Designing an antibody against prefoldin subunit 4

An aspartate on a helix of the target, prefoldin subunit 4 from Miridae, sat at the heart of the site occupied by the starting antibody Fv. Every structure and every mutation's effect described here was computed, not measured.

Target sequence: MTTIKSPEGDTEVNVLLEDQKKINRFARLHAKNDEISQEINDKKNELKNLDDAIDEMELMDDDEEVPFVVGESHIFETAATAKENIENIKKKVLDSIGDLQKTIDEQNAEMSNLKAELYAKFGNNINLEKED

Starting design: VH: QVQLQQSDAELVKPGASVKISCKASGYTFTDHLMHWAKQKPEQGLEWIGYIAPLRGKTKYNEKFKGKATLTADKSSSTAYMQLNSLTSEDSAVYFCKRGKLEHWGQGTTLTVSS VL: DIQMTQSPASLSVSVGETVTITCRASENIYKDVAWYQQKQGKSPQLLVYAASILEDGVPSRFSGSGSGTQYSLKINSLQSEDFGSYYCQHYKGSPLTFGGGTRLEIK

A model of the two together, with the target as the first chain:
Amino acid sequence: MTTIKSPEGDTEVNVLLEDQKKINRFARLHAKNDEISQEINDKKNELKNLDDAIDEMELMDDDEEVPFVVGESHIFETAATAKENIENIKKKVLDSIGDLQKTIDEQNAEMSNLKAELYAKFGNNINLEKED
Amino acid sequence: QVQLQQSDAELVKPGASVKISCKASGYTFTDHLMHWAKQKPEQGLEWIGYIAPLRGKTKYNEKFKGKATLTADKSSSTAYMQLNSLTSEDSAVYFCKRGKLEHWGQGTTLTVSS
Amino acid sequence: DIQMTQSPASLSVSVGETVTITCRASENIYKDVAWYQQKQGKSPQLLVYAASILEDGVPSRFSGSGSGTQYSLKINSLQSEDFGSYYCQHYKGSPLTFGGGTRLEIK
């Protein structure tokens, strides 16, 4: 059990096991939030590149072949088929961004609740704000 | 840093032609399409077309076929738009833009005055 | 061609208010819509693409939403730097077309 004293009061505040669990939970959510945010940014960049690729396929004749690498072999598909595949990948990337955003929103809501509880109990004696 | 530097404003007479340049830096010029757009004051934006700089293939808004010609010089990383048979309806600010969404050049004002 | 009908054409609002601008596409554009901000004498700046994805560096008070033919840009807690013109654009296919614009002015 750890005692924390508010700078503005003379009331001592004890750190319980459940308080430490909340601090650890907050830290884990913060780290997971950072990981998911990076994944979202990577997917946003992929999305912009997919849009350019779609336009390049539109400039080609529909039956013009576009190479792909599968292992050490090259295979070809038509520009029309390649465009359809890129469109499908684009849809999946958009869906994935949406799912990741929902996860971040849920994590931020839980982090906000934990922050409010910990600040209400410990005041200025803890810092849960991002440092960098 | 992606930058698109367009040529200076032009004042020209009806019936003339003009060639607007867009010099790209901060990225591989041939990896991205170059789009062009027209904006008249207090009016909407119009898409003109795009060029794929690697091979010079183009796509035009039908409204601008015959009016605009898009070219690209890979060695100087510069895209060009030529506008022909100018009339007062061609007076506008013209933008180059990398890709469908971003990044925009600073714009080139064209004034066609009789 | 796909037409984009943007409304309202102009708004006069105060700092701190919430603003919603809408665009209707003449056919399904499958969230291939972008929103731009343009300050007088400047180039358009991308705010949102794919209907709801914020461009890097755009304040979180901006948000995009919609699907099918109906799309919106929302600005929460309007700031003084948010005044200017706003445009939607579809990029579902050629030709790319823009909405008519919304002029956002200080009340």
């Amino acid at each position: 059990m750890t005692t924390i004293k508010s700078p503005e009061g003379d009331t001592e505040v004890n750190v319980l096991l459940e308080d430490q669990k909340k601090i650890n939970r907050f830290a884990r959510l913060h780290a997971k939030n950072d990981e998911i945010s990076q994944e979202i940014n990577d997917k946003k960049n992929e999305l912009k590149n997919l849009d350019d690729a779609i336009d390049e396929m539109e400039l080609m004749d529909d039956d013009e072949e576009v190479p792909f690498v599968v292992g050490e072999s090259h295979i070809f598909e038509t520009a029309a088929t390649a465009k359809e595949n890129i469109e499908n990948i684009k849809k999946k990337v958009l869906d994935s961004i949406g799912d990741l955003q929902k996860t971040i929103d849920e994590q931020n809501a839980e982090m906000s609740n934990l922050k409010a509880e910990l600040y209400a109990k410990f005041g200025n004696n803890i810092n849960l704000e991002k440092e960098d | 840093q992606v930058q698109l530097q367009q040529s200076d404003a032009e004042l020209v007479k009806p019936g003339a032609s003009v060639k607007i340049s867009c010099k790209a830096s901060g990225y591989t010029f041939t990896d991205h399409l170059m789009h062009w757009a027209k904006q008249k004051p207090e009016q909407g934006l119009e898409w003109i077309g795009y060029i794929a700089p690697l091979r010079g293939k183009t796509k035009y808004n039908e409204k601008f076929k015959g009016k605009a010609t898009l070219t690209a010089d890979k060695s100087s990383s510069t895209a060009y738009m030529q506008l022909n048979s100018l009339t007062s309806e061609d007076s506008a600010v013209y933008f180059c833009k990398r890709g469908k969404l971003e990044h925009w050049g600073q714009g080139t004002t064209l004034t066609v005055s009789s | 061609d796909i037409q984009m009908t943007q409304s309202p054409a102009s708004l006069s609002v105060s700092v701190g208010e919430t603003v919603t601008i809408t665009c209707r596409a003449s056919e399904n554009i499958y969230k291939d819509v972008a929103w731009y901000q343009q300050k007088q004498g400047k180039s358009p700046q991308l705010l949102v693409y794919a209907a709801s994805i914020l461009e890097d560096g755009v304040p979180s008070r901006f948000s995009g939403s919609g699907s099918g033919t109906q799309y919106s840009l929302k600005i929460n807690s309007l700031q003084s730097e948010d005044f200017g013109s706003y445009y939607c654009q579809h990029y579902k296919g050629s030709p790319l077309t823009f909405g008519g614009g919304t002029r956002l002015e200080i009340k």

That aspartate was D55, with the acidic D51, D52, E56 and E58 nearby. Target residues carry no prefix, while H: and L: mark the antibody's heavy and light chains, each numbered sequentially. Each candidate was made from the current lead and compared with it.

1. H:Y50->W + L:E55->S. In CDR-H2, H:Y50 lay against D55 and L59 and hydrogen-bonded to the D55 backbone; in CDR-L2, L:E55 formed a salt bridge with K48. As I read the prediction, the pair was a loss for binding. The pose shifted, the tryptophan only grazed E58, and the serine found no steady partner. Either the bulkier ring or the lost charge pair could have been responsible.

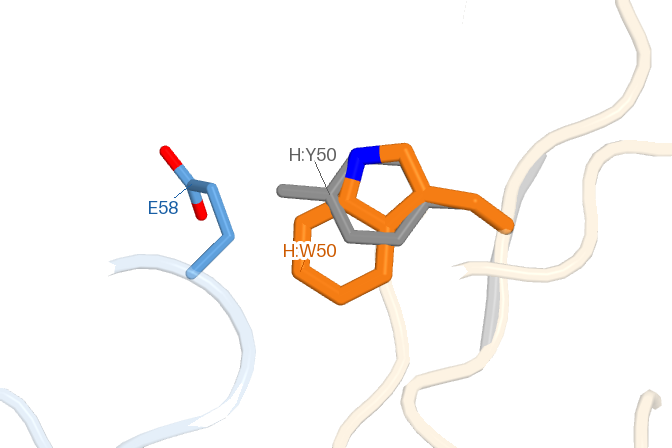
H:Y50->W near E58, with the old binder laid onto the new pose; in the close-ups, old side chains are gray, new ones orange and target residues blue. Each close-up shows one of several predicted models, with close polar atoms joined by dashes; the discussion ignores those that don't recur across predictions.

2. H:L33->N + H:L101->Y. H:L33 in CDR-H1 rested on D55, while H:L101 in CDR-H3 had no steady contact. For this variant, binding was expected to be stronger, and it became the current lead. The tyrosine lay against K48 and D51 and hydrogen-bonded to D51. The asparagine sat lightly by D52, D55 and E56, and H:H35 gained a hydrogen bond to D55. Polar groups probably suited this acidic surface better than leucines, though neither mutation was tested alone.

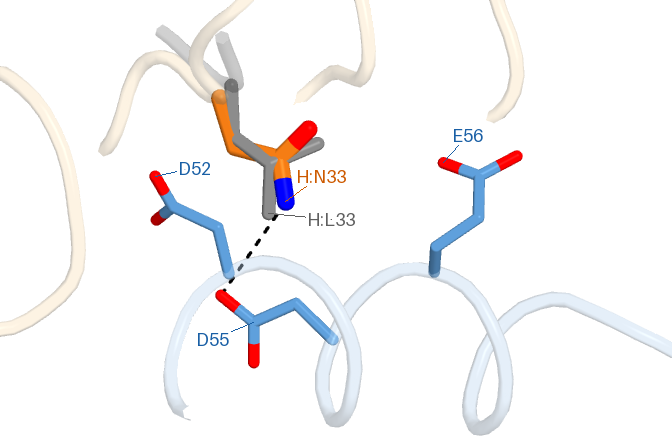
H:L33->N with target D52, D55 and E56.

3. H:Y50->F + L:S94->G. H:Y50 still hydrogen-bonded to the D55 backbone, and L:S94 in CDR-L3 brushed E58. Against the target, the pair made for an essentially unchanged binder in the model, so the lead stayed. Phenylalanine kept the packing against D55 and L59 without the hydrogen bond, and glycine made no steady contact. Neither hydroxyl seemed essential at this stage.

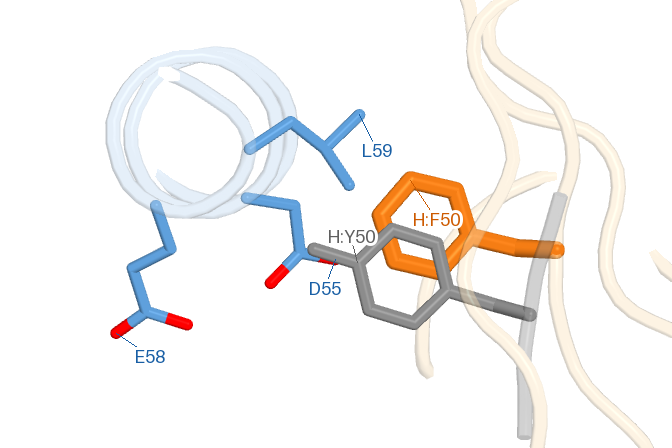
H:Y50->F with target D55, E58 and L59.

4. H:K57->L + L:L54->R. H:K57 in CDR-H2 leaned on L59, and L:L54 in CDR-L2 only grazed K44. I'd call the pair neutral for predicted binding, and it was not kept. Each new side chain made the same contact as its predecessor, suggesting tolerant positions. A new salt bridge from H:R55 to E64 brought no evident net benefit.

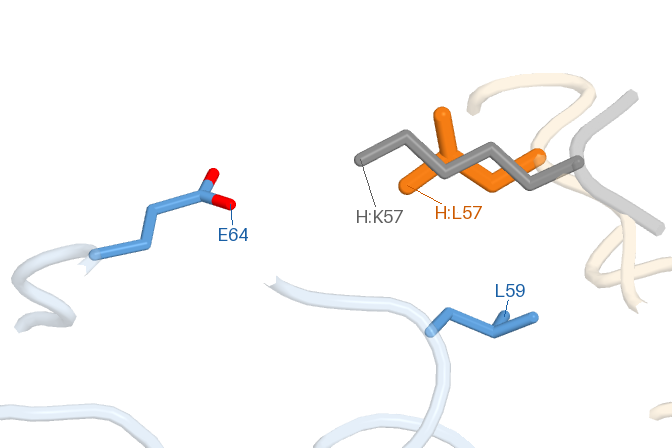
H:K57->L with target L59 and E64.

5. H:K100->R + L:D32->N + L:K92->R. H:K100 in CDR-H3 formed a salt bridge with D55. L:D32 in CDR-L1 paired with K90 but sat near the like-charged D51, and L:K92 in CDR-L3 just reached E87. The sequence containing these mutations was predicted to bind more tightly and became the current lead. H:R100 kept the bridge and added packing against I54, L:N32 hydrogen-bonded to E87 and K90, and L:R92 formed a salt bridge with E87. Relief of repulsion and arginine's broader reach may both have helped.

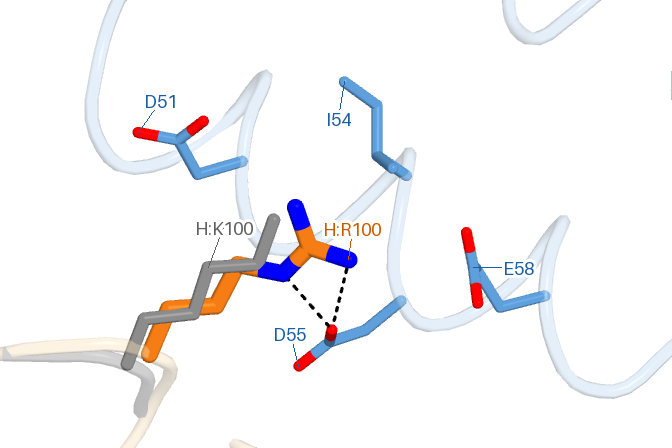
H:K100->R with target D51, I54, D55 and E58.

6. L:R92->Q. The arginine lay along E87 and paired with its charge. The computed effect on binding was negative. Glutamine only brushed E58 and E87. Because this mutation came alone, it gave good reason to think the salt bridge mattered, and that a neutral polar group could not replace it.

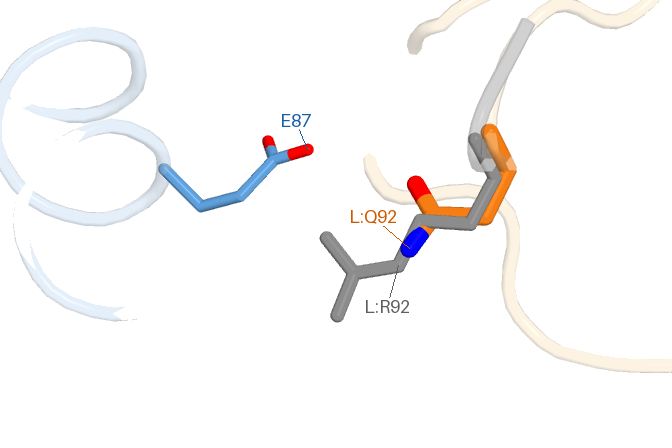
L:R92->Q with target E87.

7. L:Y49->D. This framework tyrosine, just before CDR-L2, rested against K48. As I read the prediction, the mutation was a large loss for binding. Aspartate touched K44 instead, and several heavy-chain contacts rearranged, with H:Y101 losing its packing against D51. An acid beside lysines might look attractive, but the ring's broad contact with the K48 side chain was apparently worth much more.

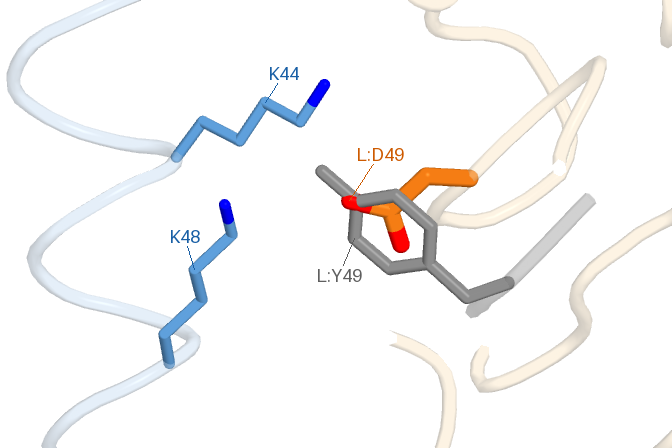
L:Y49->D with target K44 and K48.

8. H:N33->R + L:R92->H + L:G93->Y. H:N33 now hydrogen-bonded to D55 and E56, L:R92 bridged to E87, and L:G93 skimmed E58. For this variant, binding was expected to be weaker than the current lead's. H:R33 gained a salt bridge with E56, but the histidine hardly reached E87, the tyrosine added little, and H:R100 left I54. Losing the E87 bridge was a plausible cause, as in candidate 6, though it was not isolated here.

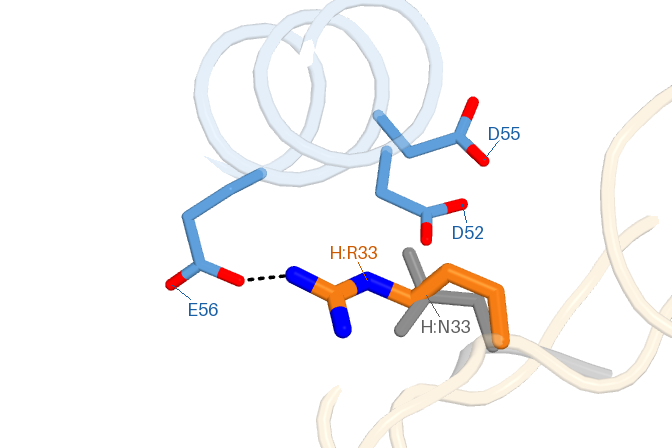
H:N33->R with target D52, D55 and E56.

9. H:K59->S + L:Y49->N. H:K59 in CDR-H2 lay against E58 and hydrogen-bonded to its backbone, while L:Y49 covered K48. Against the target, the pair made for a much worse predicted binder. Serine only grazed L59, and asparagine had no steady contact. Candidate 7 pointed to the missing ring as the likely cause, although shortening H:K59 may have contributed.

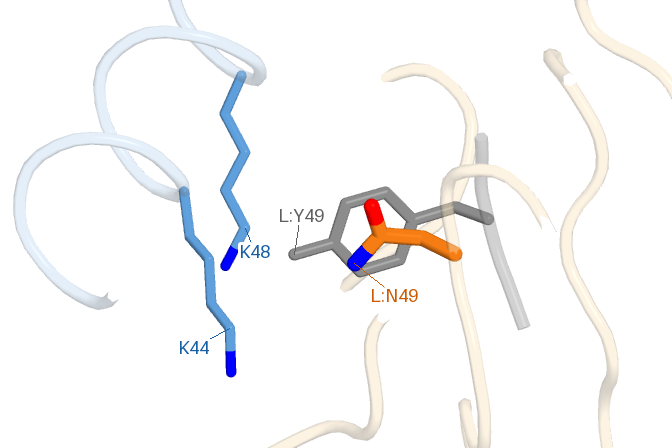
L:Y49->N with target K44 and K48.

10. H:G99->L + L:Y91->W + L:S94->V. H:G99 in CDR-H3 brushed D52; in CDR-L3, L:Y91 rested on D51 and L:S94 now hydrogen-bonded to E58. I'd call the trio a setback for predicted binding. Leucine added no real contact, tryptophan lost D51, and valine could not make the hydrogen bond. H:H35 and H:Y50 also lost contacts with D55, so the larger, more hydrophobic side chains may have unsettled the polar center.

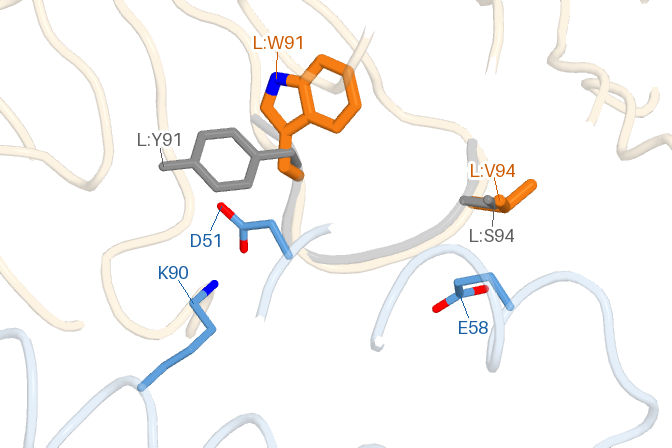
L:S94->V + L:Y91->W with target D51, E58 and K90.

11. H:Y50->R. The tyrosine lay against D55 and L59 and hydrogen-bonded to the D55 backbone. The sequence containing arginine was predicted to bind more tightly and became the current lead. H:R50 formed a salt bridge with D55 while lying along E58 and L59. H:N33 and H:H35 added contacts with D55, though H:R100 gave up its bridge there. Arginine probably suited the position because it supplied both packing and a positive charge, which the aromatic residues lacked.

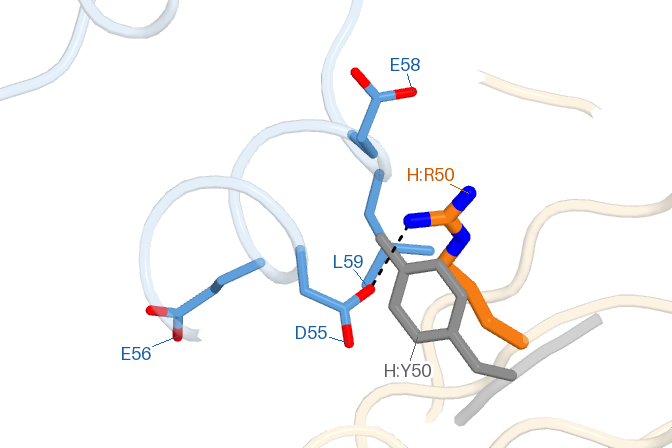
H:Y50->R with target D55, E56, E58 and L59.

12. L:Y49->W. The tyrosine now contacted L47 as well as K48. The computed effect on binding was neutral, so tyrosine stayed. Tryptophan kept both contacts and reached K44, while L:I53 lost touch with I97. Set beside aspartate and asparagine, this suggested that the position needed an aromatic surface, with no reward for a larger one.

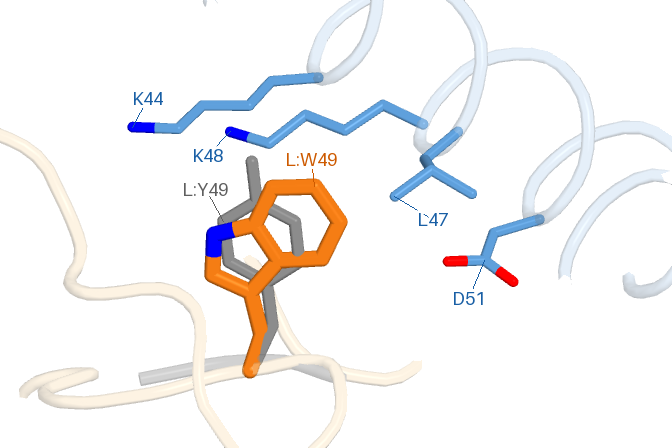
L:Y49->W with target K44, L47, K48 and D51.

13. H:H35->K. This CDR-H1 histidine touched and hydrogen-bonded to D55. As I read the prediction, the mutation made no real difference to binding, and it was not kept. Lysine formed a salt bridge with D55, as did H:R100, but H:N33 lost contacts there. With H:R50 already supplying charge, the change seemed to trade one interaction for another.

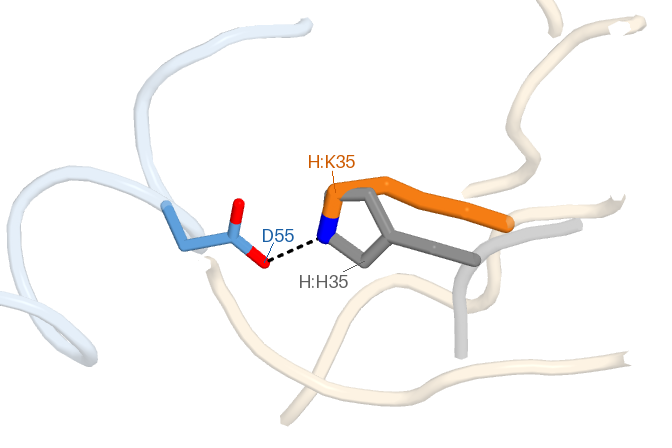
H:H35->K with target D55.

14. H:N33->A + H:T58->Y + L:I53->D. H:N33 hydrogen-bonded to the side chain and backbone of D55, H:T58 in CDR-H2 grazed L59, and L:I53 in CDR-L2 nestled against K44, L94 and I97. For this variant, binding was expected to be weaker. Alanine lost the hydrogen bonds, tyrosine added little, and aspartate kept only K44. Either the loss at D55 or a charge beside the hydrophobic L94 and I97 could have explained it.

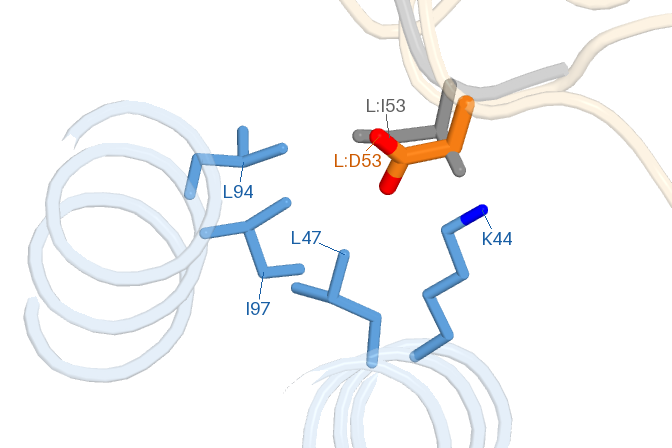
L:I53->D with target K44, L47, L94 and I97.

15. L:I53->L. The isoleucine contacted K44, L94 and I97. Against the target, leucine made for an equivalent predicted binder, and the lead stayed. It kept the same partners, and the L:L54 backbone gained a hydrogen bond to K44. Hydrophobic bulk seemed to matter more here than the branching of the side chain.

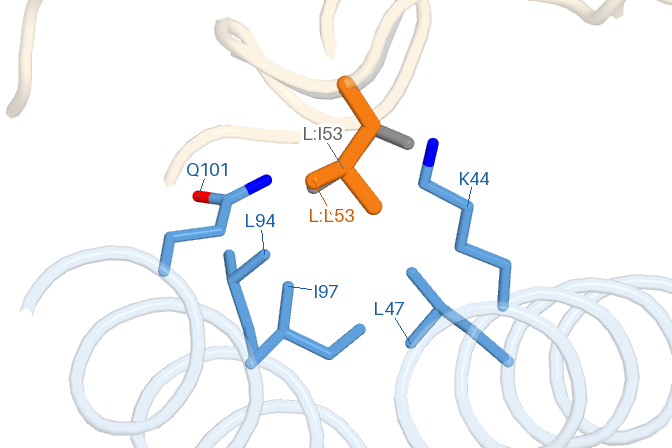
L:I53->L with target K44, L47, L94, I97 and Q101.

16. H:Y101->R + L:N32->F + L:Y49->N. H:Y101 hydrogen-bonded to D51, L:N32 did so to E87 and K90, and L:Y49 covered L47 and K48. I'd call the trio a severe setback for predicted binding. The model could not place the antibody with confidence, so no new contacts could be read. The result fitted the earlier losses of the L:Y49 ring, but the other mutations' shares were unknown.

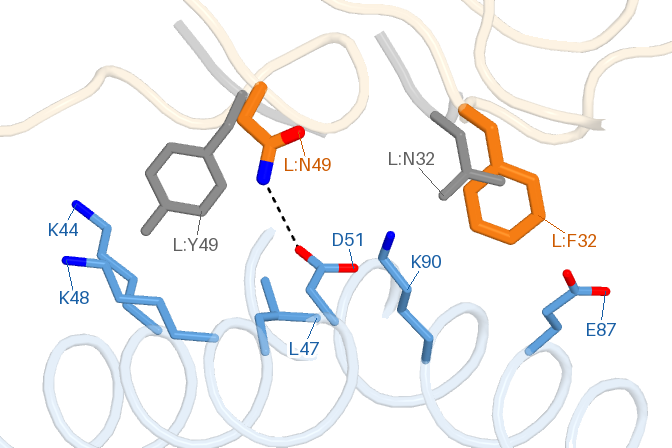
L:N32->F + L:Y49->N with target K44, L47, K48, D51, E87 and K90.

17. H:A52->G + H:R100->Q + L:Y91->P. H:A52 in CDR-H2 grazed L59, and L:Y91 brushed D51 and K90. H:R100 lay across D51, I54 and D55, now bridging to D51, though close to the like-charged K90. The sequence containing these mutations was predicted to bind more loosely. Glutamine kept a hydrogen bond to the D51 backbone but lost the bridge and I54, both of which L:R92 took up. Glycine still grazed L59, proline made no steady contact, and H:E102 lost its bridge to K48. Lost charge or altered loop shape could have been responsible.

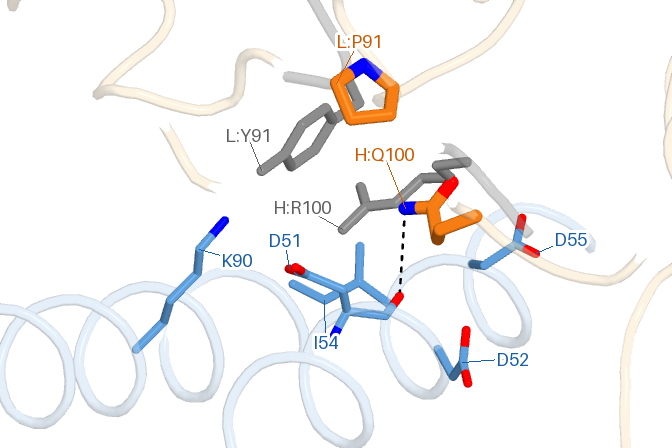
H:R100->Q + L:Y91->P with target D51, D52, I54, D55 and K90.

The best design overall was candidate 11, carrying H:L33->N + H:Y50->R + H:K100->R + H:L101->Y + L:D32->N + L:K92->R. Its interface was confidently modelled, and its predicted binding was far better than the starting design's.

Final design: VH: QVQLQQSDAELVKPGASVKISCKASGYTFTDHNMHWAKQKPEQGLEWIGRIAPLRGKTKYNEKFKGKATLTADKSSSTAYMQLNSLTSEDSAVYFCKRGRYEHWGQGTTLTVSS VL: DIQMTQSPASLSVSVGETVTITCRASENIYKNVAWYQQKQGKSPQLLVYAASILEDGVPSRFSGSGSGTQYSLKINSLQSEDFGSYYCQHYRGSPLTFGGGTRLEIK

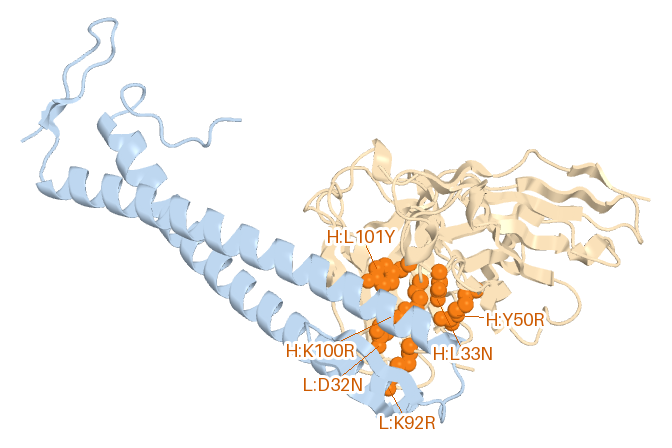
The whole final complex, with the target pale blue, the binder pale orange and side chains that differ from the start as orange spheres.

For the target's acidic stretch, the predictions favored positive charges and hydrogen-bond donors: H:R50, H:N33 and H:H35 around D55, and H:R100 and H:Y101 at D51. At E87 and K90 they favored a neutral amide at L:32 and arginine at L:92. They also favored an aromatic ring at L:49 over L47 and K48, with K48's charge met by H:E102 and L:E55, and isoleucine or leucine at L:53 against L94 and I97. Single mutations gave the firmest support to H:R50, L:R92 and the L:49 ring; the rest came largely from combined changes and modelled contacts.

Above all, the predictions argued against small polar residues at L:49 and against removing the charge at L:92. Less certainly, they disfavored an acid at L:53 and added hydrophobic bulk in the polar center. Another positive charge at D55, from H:35, offered no predicted gain.